Designing an antibody Fv against a CBS domain-containing protein

How does an antibody grip a surface where acids and bases lie side by side among nonpolar side chains and exposed backbone? Every polar group it buries needs a partner to replace water, and every nonpolar patch calls for a matching shape. That is the problem posed by this site on a CBS domain-containing protein from Bacillota.

Target sequence: MNILVLLIPKSQVEFVEDTFTIRQTIEKMSHHHYSAIPVINGKGEYVGTIKEGDLLWYIKENCDLNYKNAEHICIKEINRIKDNIAINSRQTVEELLDLSMEQNFIPVVDDFNHFIGIVTRKSIIKYLIKNKN

Starting Fv: VH: QVQLQQSGAELVKPGASVKLSCKASGYTFTSYYMNWVRQRPEQGLEWIGWIYPASGKTQYNEKFKGKATLTTDTSSSTAYMQLSRLTSEDSAVYFCARRESFNSDVYWGQGTLVTVSA VL: DIVMTQSPATLSVTPGDRVSLSCRASQSIIGYIHWYQQKSHESPRLLIKYPSQRASGIPSRFSGSGSGSDFTLSINSVEPEDVGVYYCQNVYSKAYTFGAGTKLELK

The predicted pose of the binder on its target:
């Protein structure tokens, strides 16, 4: 089964650019109630995932951060514990099962690492439940 | 523009200690893990450990616990590795490397040659 | 610690050849792998992260694949400039161990 049947296309996905500030990222994540958000660069390539834990850890380890300073610090400065692993659009749903246990969403990219959308853990679970019966 | 400038070559006797430095520029030093990697002659890369400069937290490869000690001086944006109780097995090139960022590269220093010779 | 086993140790090729370099982890690392290229007398250069994402500026002839414990770096048309040693690295666990390397050389 091709993963494209489960794809949420880029046009329907909230993401941030690697030029976003910490404040812009927090505001976008909180507006959409996201615990994690994909990051792309100016070429449309998937470059990583910012998670709430990364932001909290940055604040804890960098005691001078406040909301005003967050307007001036680019998310490029945030160390990330683990980026979500992206998959190629040609892969199958069965190949994603172990990864879905680790990630709430799986970024999907083309052969040039351009971000084309995501597959969610929820959609994988729904697919498996439906095809079980 | 990210640069990691490592200290010069070291020639030391067995049993001695040496302290290597890695001076960072072109980025916010405290925001990124600094890794250290050993490469012995005609051999592969060995991860030694990392330090997070903002907190001083470290993690070591078990092989290097007691051998390597990682520290930083945030005021000078410099990472240090002290190697103790040197033997000929410690003769190698030692690299510092910053973890990748959103610009998709891992930045490596030029390496410091340490030669342990009686 | 996770052991990364690379094969072959040396690969002799002609420009234009398609080659594959293998890396096996002693336990699942899911897809948290890096691939590096090191040319003679140079620092290593990141080629691939996680397991198929090319680093910035890496030519499209390089690709990565695999999951779990088995990973492959492929070069679909080797260029003379690709001579060097290729390392895989575990970036899943706290002990970020490297493989022993595969030396790529011209016939």
């Amino acid at each position: 089964m091709n993963i494209l049947v489960l794809l949420i296309p880029k046009s329907q996905v909230e993401f941030v650019e690697d030029t976003f500030t910490i404040r812009q990222t927090i505001e976008k994540m909180s507006h959409h109630h996201y615990s994690a958000i994909p990051v792309i660069n100016g070429k449309g390539e998937y470059v990583g995932t910012i998670k709430e834990g990364d932001l909290l850890w940055y604040i804890k380890e960098n005691c001078d951060l406040n909301y005003k300073n967050a307007e001036h610090i680019c998310i490029k400065e945030i160390n990330r514990i683990k980026d979500n692993i992206a998959i190629n659009s040609r892969q199958t749903v069965e190949e994603l099962l172990d990864l879905s246990m680790e990630q709430n969403f799986i970024p999907v990219v083309d052969d040039f690492n351009h971000f084309i959308g995501i597959v969610t853990r929820k959609s994988i679970i729904k697919y498996l439940i439906k095809n079980k019966n | 523009q990210v640069q990691l400038q490592q200290s010069g070559a070291e020639l030391v006797k067995p049993g001695a200690s040496v302290k290597l430095s890695c001076k960072a520029s072109g980025y916010t030093f405290t925001s990124y893990y600094m890794n250290w990697v050993r490469q012995r002659p005609e051999q592969g890369l060995e991860w030694i450990g990392w330090i997070y400069p903002a907190s001083g937290k470290t993690q070591y490869n078990e092989k290097f616990k007691g051998k390597a000690t990682l520290t930083t001086d945030t005021s000078s944006s410099t990472a240090y590795m002290q190697l103790s109780r040197l033997t000929s097995e410690d003769s190698a090139v030692y690299f510092c490397a910053r973890r990748e960022s959103f610009n998709s590269d891992v930045y490596w220093g030029q390496g410091t040659l340490v030669t342990v010779s009686a | 610690d996770i052991v990364m086993t690379q094969s072959p140790a040396t690969l002799s090729v002609t420009p234009g050849d398609r080659v594959s370099l293998s890396c096996r982890a002693s336990q699942s690392i899911i897809g948290y792998i890096h691939w590096y290229q090191q040319k003679s007398h140079e620092s290593p250069r990141l080629l691939i992260k996680y397991p198929s994402q090319r680093a910035s500026g890496i030519p499209s002839r390089f690709s990565g694949s695999g999951s779990g414990s088995d990973f492959t770096l492929s070069i679909n048309s080797v260029e003379p400039e690709d001579v060097g040693v290729y390392y895989c690295q575990n970036v899943y666990s706290k002990a970020y161990t490297f493989g022993a390397g595969t030396k790529l050389e011209l016939k």

Every structure here, and every gain, loss or neutral effect, is a computational estimate rather than a measurement. Binder residues are labelled heavy or light, and residues without a chain label belong to the target. Numbering runs sequentially along each chain, not by an antibody scheme.

In the starting model, heavy Phe102 of CDR-H3 nestles among target residues including Val39, Val47 and Ile75. The other heavy loops reach Glu61, Glu77 and Asn79, while the light chain covers Lys82, Asp83 and Ile85. Each round alters the best design so far, called the parent, and is compared with it.

1. Q: Is predicted binding preserved, improved or reduced following heavy Y33E, heavy Y52F, heavy S104G and light Q53P? A: Greatly reduced, and the parent stays. In the parent, heavy Tyr33 and heavy Tyr52 lie against Trp57, light Gln53 hydrogen-bonds to the Tyr46 backbone, and heavy Ser104 has no lasting contact. The variant cannot be placed reliably on the target. Trading a ring for a carboxylate, or putting proline into CDR-L2, could be costly, but no substitution can be singled out.

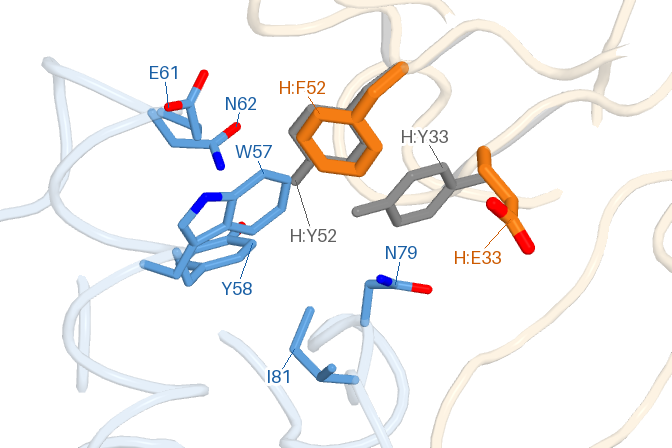
Heavy Y52F and Y33E are laid onto the parent's pose near Trp57, Glu61 and Asn79, with old side chains gray, new ones orange and target residues blue. Only one of the repeated predictions is pictured each time, with dashes for its possible hydrogen bonds; the text counts only contacts that most of the models share.

2. Q: Is light Y92L predicted to weaken or strengthen association with the target? A: It weakens it sharply in the model and is dropped. Light Tyr92, in CDR-L3, bonds to Lys82 through its own backbone, whereas the variant finds no convincing binding position. Leucine offers the same backbone groups, so that contact does not explain the loss.

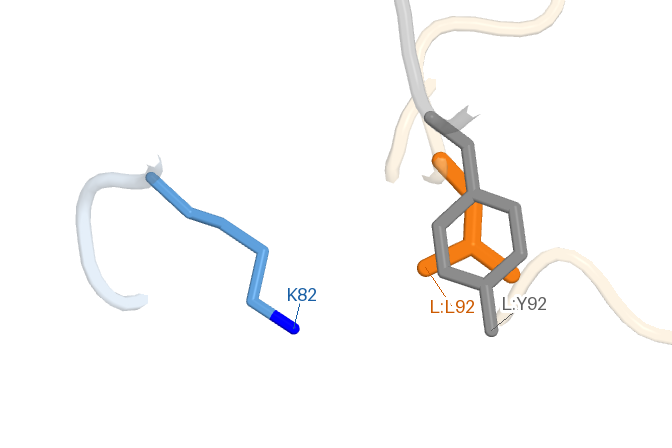
Light Y92L is shown beside target Lys82.

3. Q: What is the expected binding outcome of light S52L? A: Probably improved binding, and this becomes the parent. Light Ser52, in CDR-L2, has no stable partner, but leucine rests against Ile87 and Asn88. A longer, nonpolar side chain plausibly buries surface that serine leaves wet. Next door, light Pro51 gains contact with Ile85.

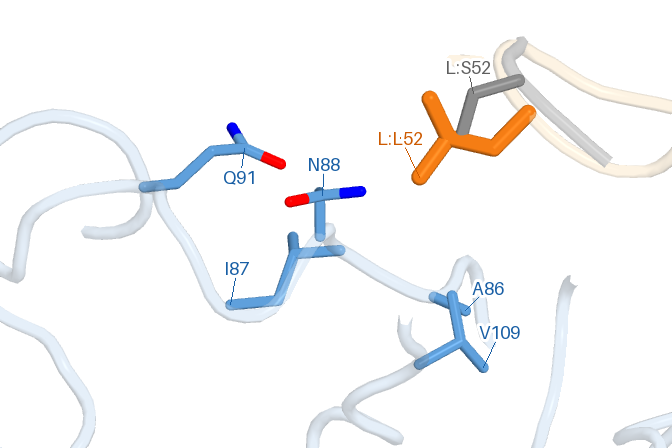
Light S52L is shown with target Ala86, Ile87 and Asn88.

4. Q: Are heavy Y32F, heavy R99K, light I30V and light P51Y together predicted to be affinity-enhancing, affinity-reducing or affinity-neutral? A: Affinity-enhancing, and all are carried forward. Light Tyr51 keeps proline's contact with Ile85 and adds hydrogen bonds to Gln91 and the Ala86 backbone. Light Val30 meets Leu99 as well as Glu102. Heavy Phe32 gives up a bond to the Lys76 backbone but leans on that residue, and heavy position 99 stays off the target. The new tyrosine, both ring and hydroxyl donor, is an attractive explanation, though this round does not isolate it.

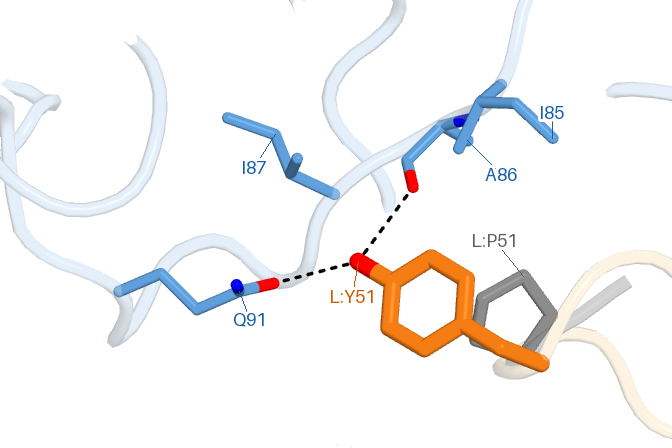
Light P51Y is shown with target Ile85, Ala86 and Gln91.

5. Q: Would the heavy Y33D variant outcompete the parent for the target? A: No, it is predicted to lose by a wide margin. The ring of heavy Tyr33, in CDR-H1, covers Asn79. Aspartate hydrogen-bonds to that residue instead, and light Tyr50 loses its bond to Asp83. The new bond probably cannot repay the lost packing and the cost of stripping water from a charge.

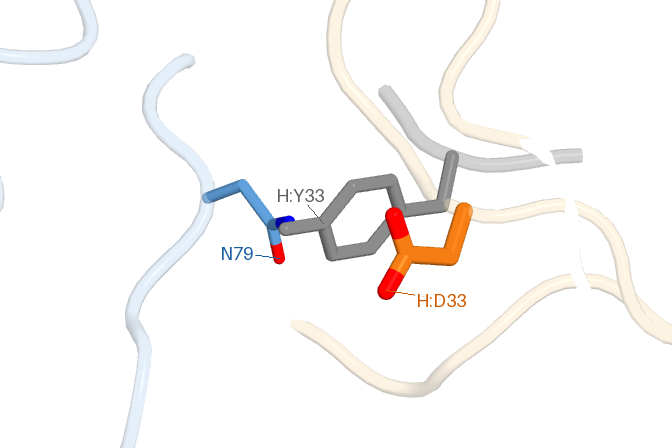
Heavy Y33D is shown beside target Asn79.

6. Q: Is predicted binding preserved, improved or reduced following heavy T28I, heavy S55K, heavy N103K and light Y50P? A: Severely reduced. The parent uses hydroxyls to engage target acids: heavy Thr28 with Glu77, heavy Ser55 with Glu61 and light Tyr50 with Asp83. All these hydroxyls vanish, while heavy Asn103, which grazes Asp18 and Val47, becomes longer and charged. The missing donors may be responsible, but there is no trustworthy model of the new complex to inspect.

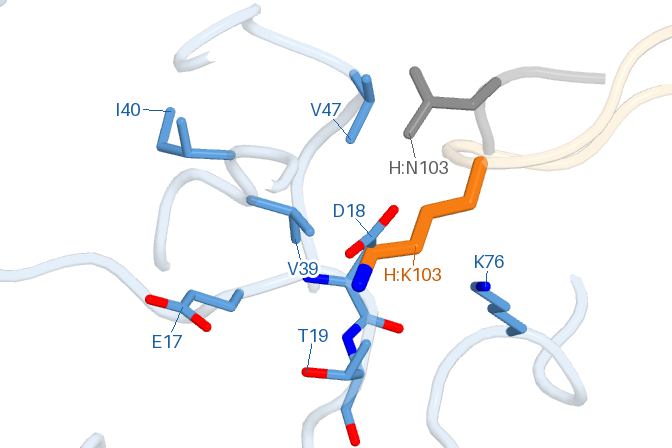
Heavy N103K is laid onto the parent's pose near target Asp18, Val39 and Val47.

7. Q: Does light L52I weaken or strengthen the modelled association? A: It weakens it, so leucine stays. Isoleucine still meets Ile87 and Asn88 and also touches Ala86, but light Tyr51 loses its bond to the Ala86 backbone. Branching closer to the main chain may crowd that neighbouring bond.

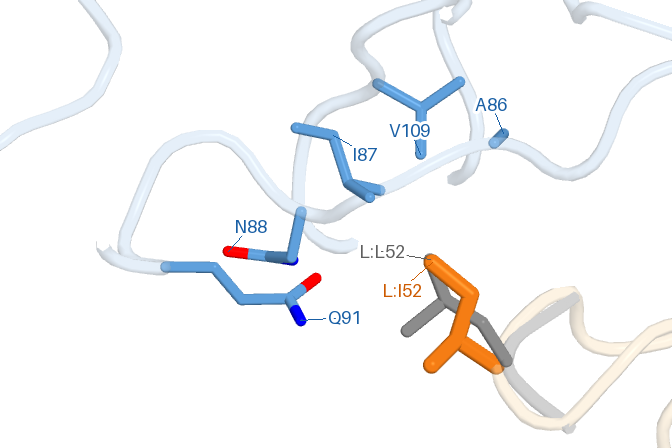
Light L52I is shown with target Ala86, Ile87 and Asn88.

8. Q: What is the expected binding outcome of heavy D105R? A: Probably improved binding, giving a new parent. Neither aspartate nor arginine at this CDR-H3 position holds a contact with the target, yet nearby heavy Asn103 gains a hydrogen bond to Asp83. The effect seems indirect: reversing the charge may reposition the loop or ease its approach to target acids.

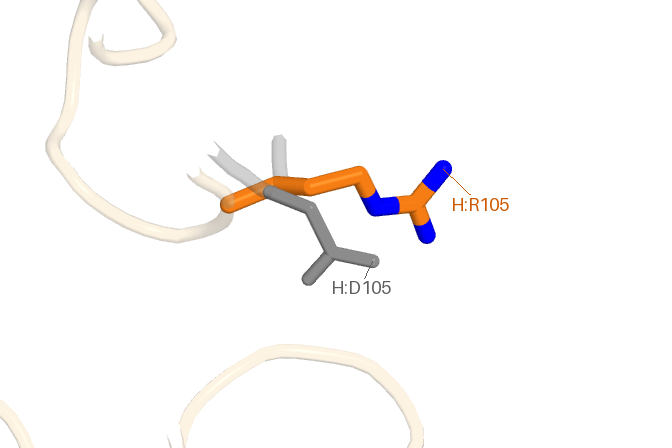
Heavy D105R is shown with no target residue near enough to draw.

9. Q: How should heavy F32H be categorised: enhancing, reducing or neutral for predicted affinity? A: Neutral, and the parent is kept. In the current parent, heavy Phe32 lies against Glu77. Histidine hydrogen-bonds to that acid, but the bond from heavy Asn103 to Asp83 disappears. The gain and loss may cancel.

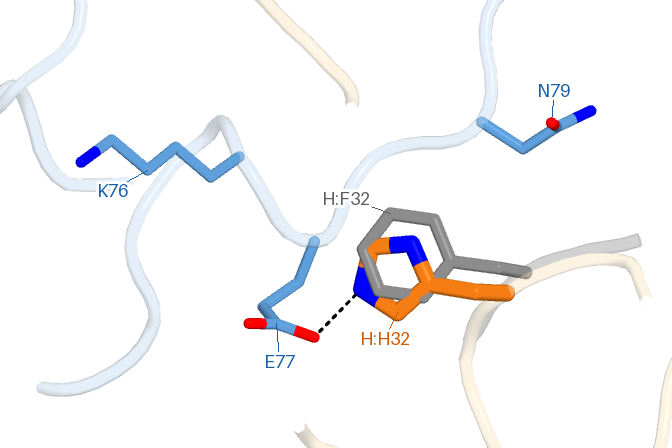
Heavy F32H is shown with target Lys76, Glu77 and Asn79.

10. Q: Would the heavy A54V variant outcompete the parent? A: Plausibly not; the prediction has them evenly matched, and alanine stays. Heavy Ala54, in CDR-H2, only brushes Glu61, and valine merely skims Glu61 and Asn62. The extra carbons apparently bury too little at this polar edge to matter.

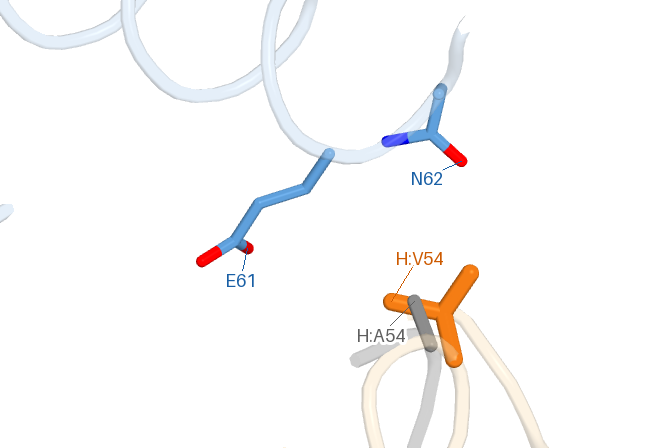
Heavy A54V is shown with target Glu61 and Asn62.

11. Q: Is predicted binding preserved, improved or reduced following heavy S101Y, light K49A, light Q53T and light R54L? A: Reduced. Heavy Tyr101 spreads over Glu77, Ile78 and Asn79 and keeps the backbone bond to Arg80, but forfeits serine's bond to the Lys76 backbone. Light Thr53 loses the bond to the Tyr46 backbone, light Leu54 lets go of Asp111 and Asn113, and light Ala49 gives up a faint touch on Val47. The added packing seems insufficient to replace these polar links, although the blame cannot be apportioned.

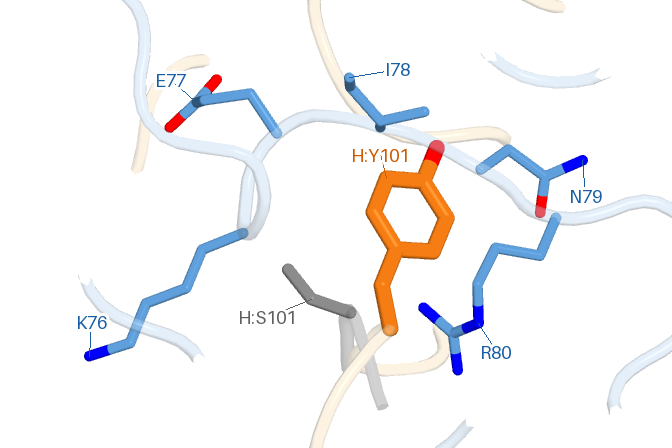
Heavy S101Y is shown along target residues Lys76 to Arg80.

12. Q: Does light Y92W weaken or strengthen the computed association? A: It does neither, and tyrosine remains. Light Tyr92 both rests on Lys82 and bonds to it through the backbone; tryptophan retains only the packing. The larger ring appears to find nothing further to grip.

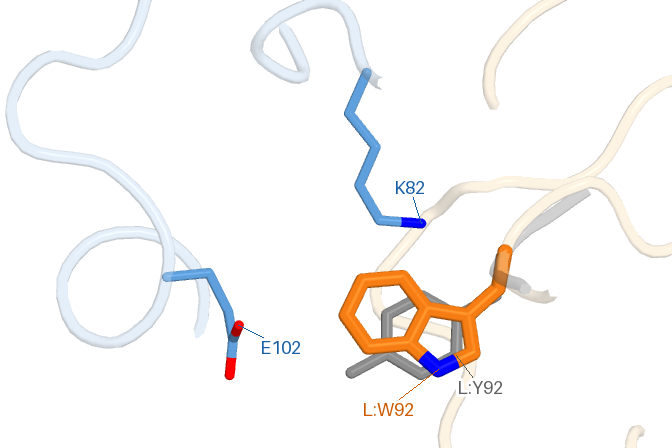
Light Y92W is shown with target Lys82 and Glu102.

13. Q: What is the expected binding outcome of heavy S31T, light G31R, light Y32S and light K49R? A: Probably unchanged binding, so none is adopted. Formerly marginal positions become engaged: heavy Thr31 bonds to Glu77, light Arg31 forms a salt bridge with Asp98, and light Arg49 forms one with Asp83. However, light Ser32 offers only a bond to Lys82, where tyrosine covers Lys82 and Ile85 and bonds to the Asp83 backbone. Light Tyr50 also loses its bond to Asp83. Salt bridges must compete with water, and here they may only offset the losses.

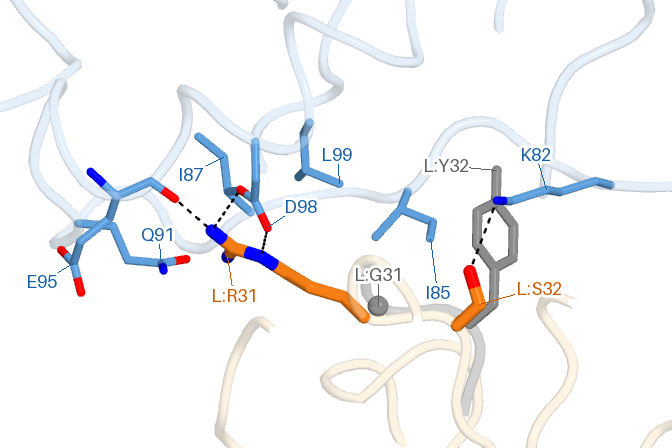
Light G31R and Y32S are shown with target Lys82, Ile85, Glu95, Asp98 and Leu99.

14. Q: Do heavy F32Y, light Y51R, light L52S and light Y92K together count as enhancing, reducing or neutral for predicted affinity? A: Reducing. Light Arg51 keeps the bond to the Ala86 backbone but loses Ile85 and Gln91, and light Ser52 falls short of Ile87 and Asn88. Light Lys92 retains only the backbone bond to Lys82, while heavy Tyr32 meets Glu77 much as phenylalanine does. Thinner packing by CDR-L2 is a likely contributor, though the substitutions are not separated here.

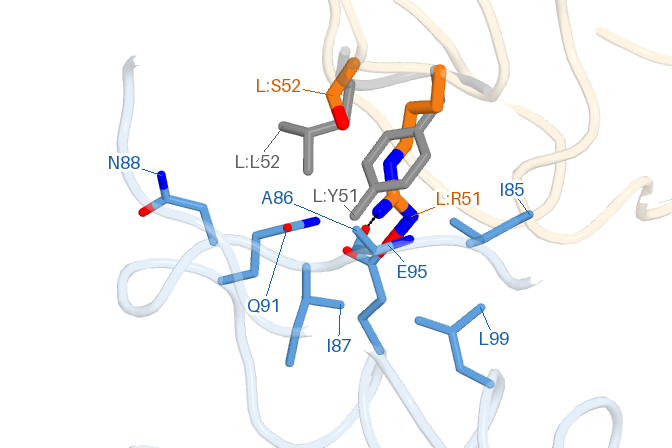
Light Y51R and L52S are shown with target Ile85, Ala86, Ile87, Asn88 and Gln91.

15. Q: Would a variant with light L52S alone outcompete the parent? A: No, it is expected to lose. Serine exchanges leucine's hold on Ile87 and Asn88 for a glancing contact with Ala86. Light Tyr51 and light Gln53 also lose their bonds to the target backbone. This agrees with round 3 and suggests that leucine both buries surface and steadies its neighbours.

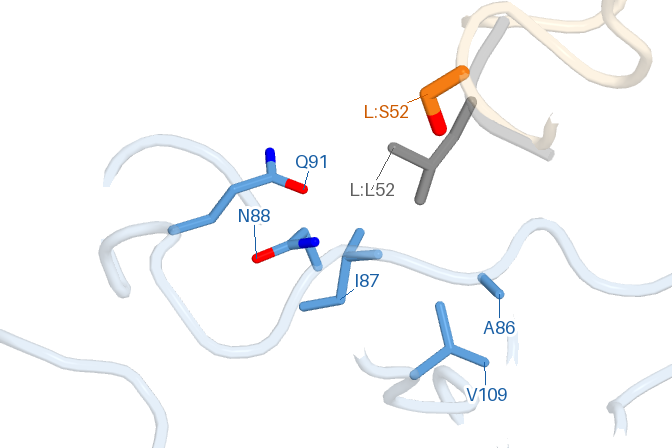
Light L52S is shown with target Ala86, Ile87 and Asn88.

16. Q: Is predicted binding preserved, improved or reduced when light Y92L is made in the present parent? A: Preserved, and the parent stands. Leucine scarcely reaches Lys82, losing tyrosine's packing and the backbone bond. The same substitution is very damaging in round 2, so the changes adopted since may make the complex less dependent on this position. A substitution's effect can depend on the design that receives it.

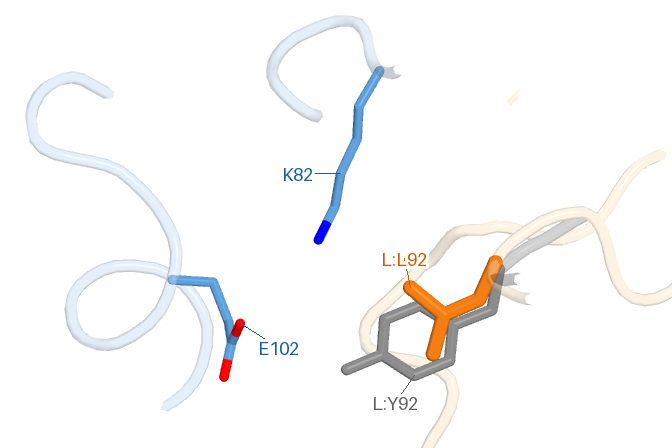
Light Y92L is shown with target Lys82 and Glu102.

17. Q: Do heavy T28L, heavy Y52L, light Y32N and light Y51K weaken or strengthen the predicted association? A: They weaken it, and the parent stays. Heavy Leu28 trades a bond to Glu77 for packing against Tyr58 and Glu77, and heavy Leu52 keeps Glu61 but loses Asn79. Light Asn32 bonds only to Lys82, and light Lys51 hovers at the edge of Gln91 and Glu95. Removing these light-chain tyrosines from Ile85, along with their bonds to the target backbone, plausibly contributes to the combined loss.

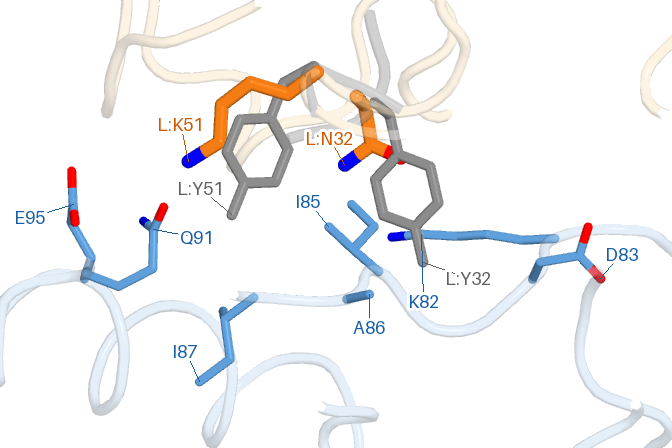
Light Y32N and Y51K are shown with target Lys82, Asp83, Ile85, Ala86 and Gln91.

The best design overall is the parent made in round 8, predicted to bind far better than the start and with a confidently modelled interface. It carries heavy Y32F, R99K and D105R, and light I30V, P51Y and S52L.

Final Fv: VH: QVQLQQSGAELVKPGASVKLSCKASGYTFTSFYMNWVRQRPEQGLEWIGWIYPASGKTQYNEKFKGKATLTTDTSSSTAYMQLSRLTSEDSAVYFCARKESFNSRVYWGQGTLVTVSA VL: DIVMTQSPATLSVTPGDRVSLSCRASQSIVGYIHWYQQKSHESPRLLIKYYLQRASGIPSRFSGSGSGSDFTLSINSVEPEDVGVYYCQNVYSKAYTFGAGTKLELK

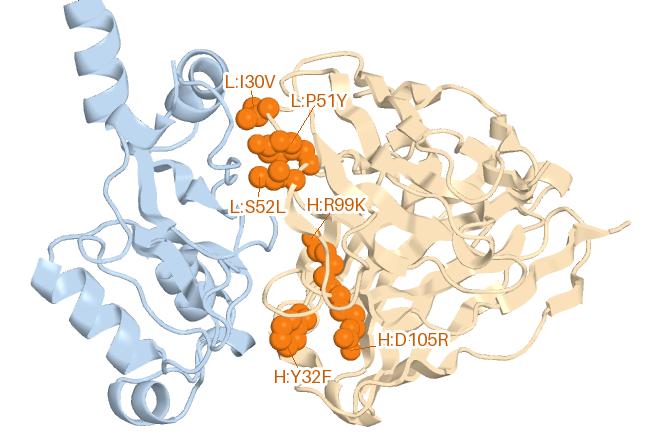
The final complex is shown with the target pale blue, the binder pale orange and side chains that differ from the start as orange spheres.

What, then, does this target want? The predictions favor a light chain that covers the stretch from Lys82 to Gln91 with rings and a well-shaped aliphatic group. The clearest case is light Leu52 against Ile87 and Asn88, which beats both serine and isoleucine. Light Tyr32, light Tyr50 and light Tyr51 gather around Ile85 while hydrogen-bonding nearby, and light Gln53 and light Arg54 bond to target backbone, though the evidence for these comes from grouped substitutions.

On the heavy chain, the models favor tyrosine over aspartate at position 33, beside Asn79, and arginine over aspartate at position 105, just off the interface. Heavy Thr28, heavy Ser55, heavy Ser101 and heavy Asn103 supply compact hydrogen-bonding groups. Heavy Phe102 remains against Val39, Val47 and Ile75, though it is never varied. Heavy positions 32 and 54 tolerate the modest changes tried, as does light position 92 in the final design.

The predictions argue against an acid at heavy position 33, against shrinking light Leu52 to serine, and against combinations that strip out hydrogen-bond donors or put proline into contacting loops. They also caution that a new hydrogen bond or salt bridge may bring no gain when existing contacts are given up for it.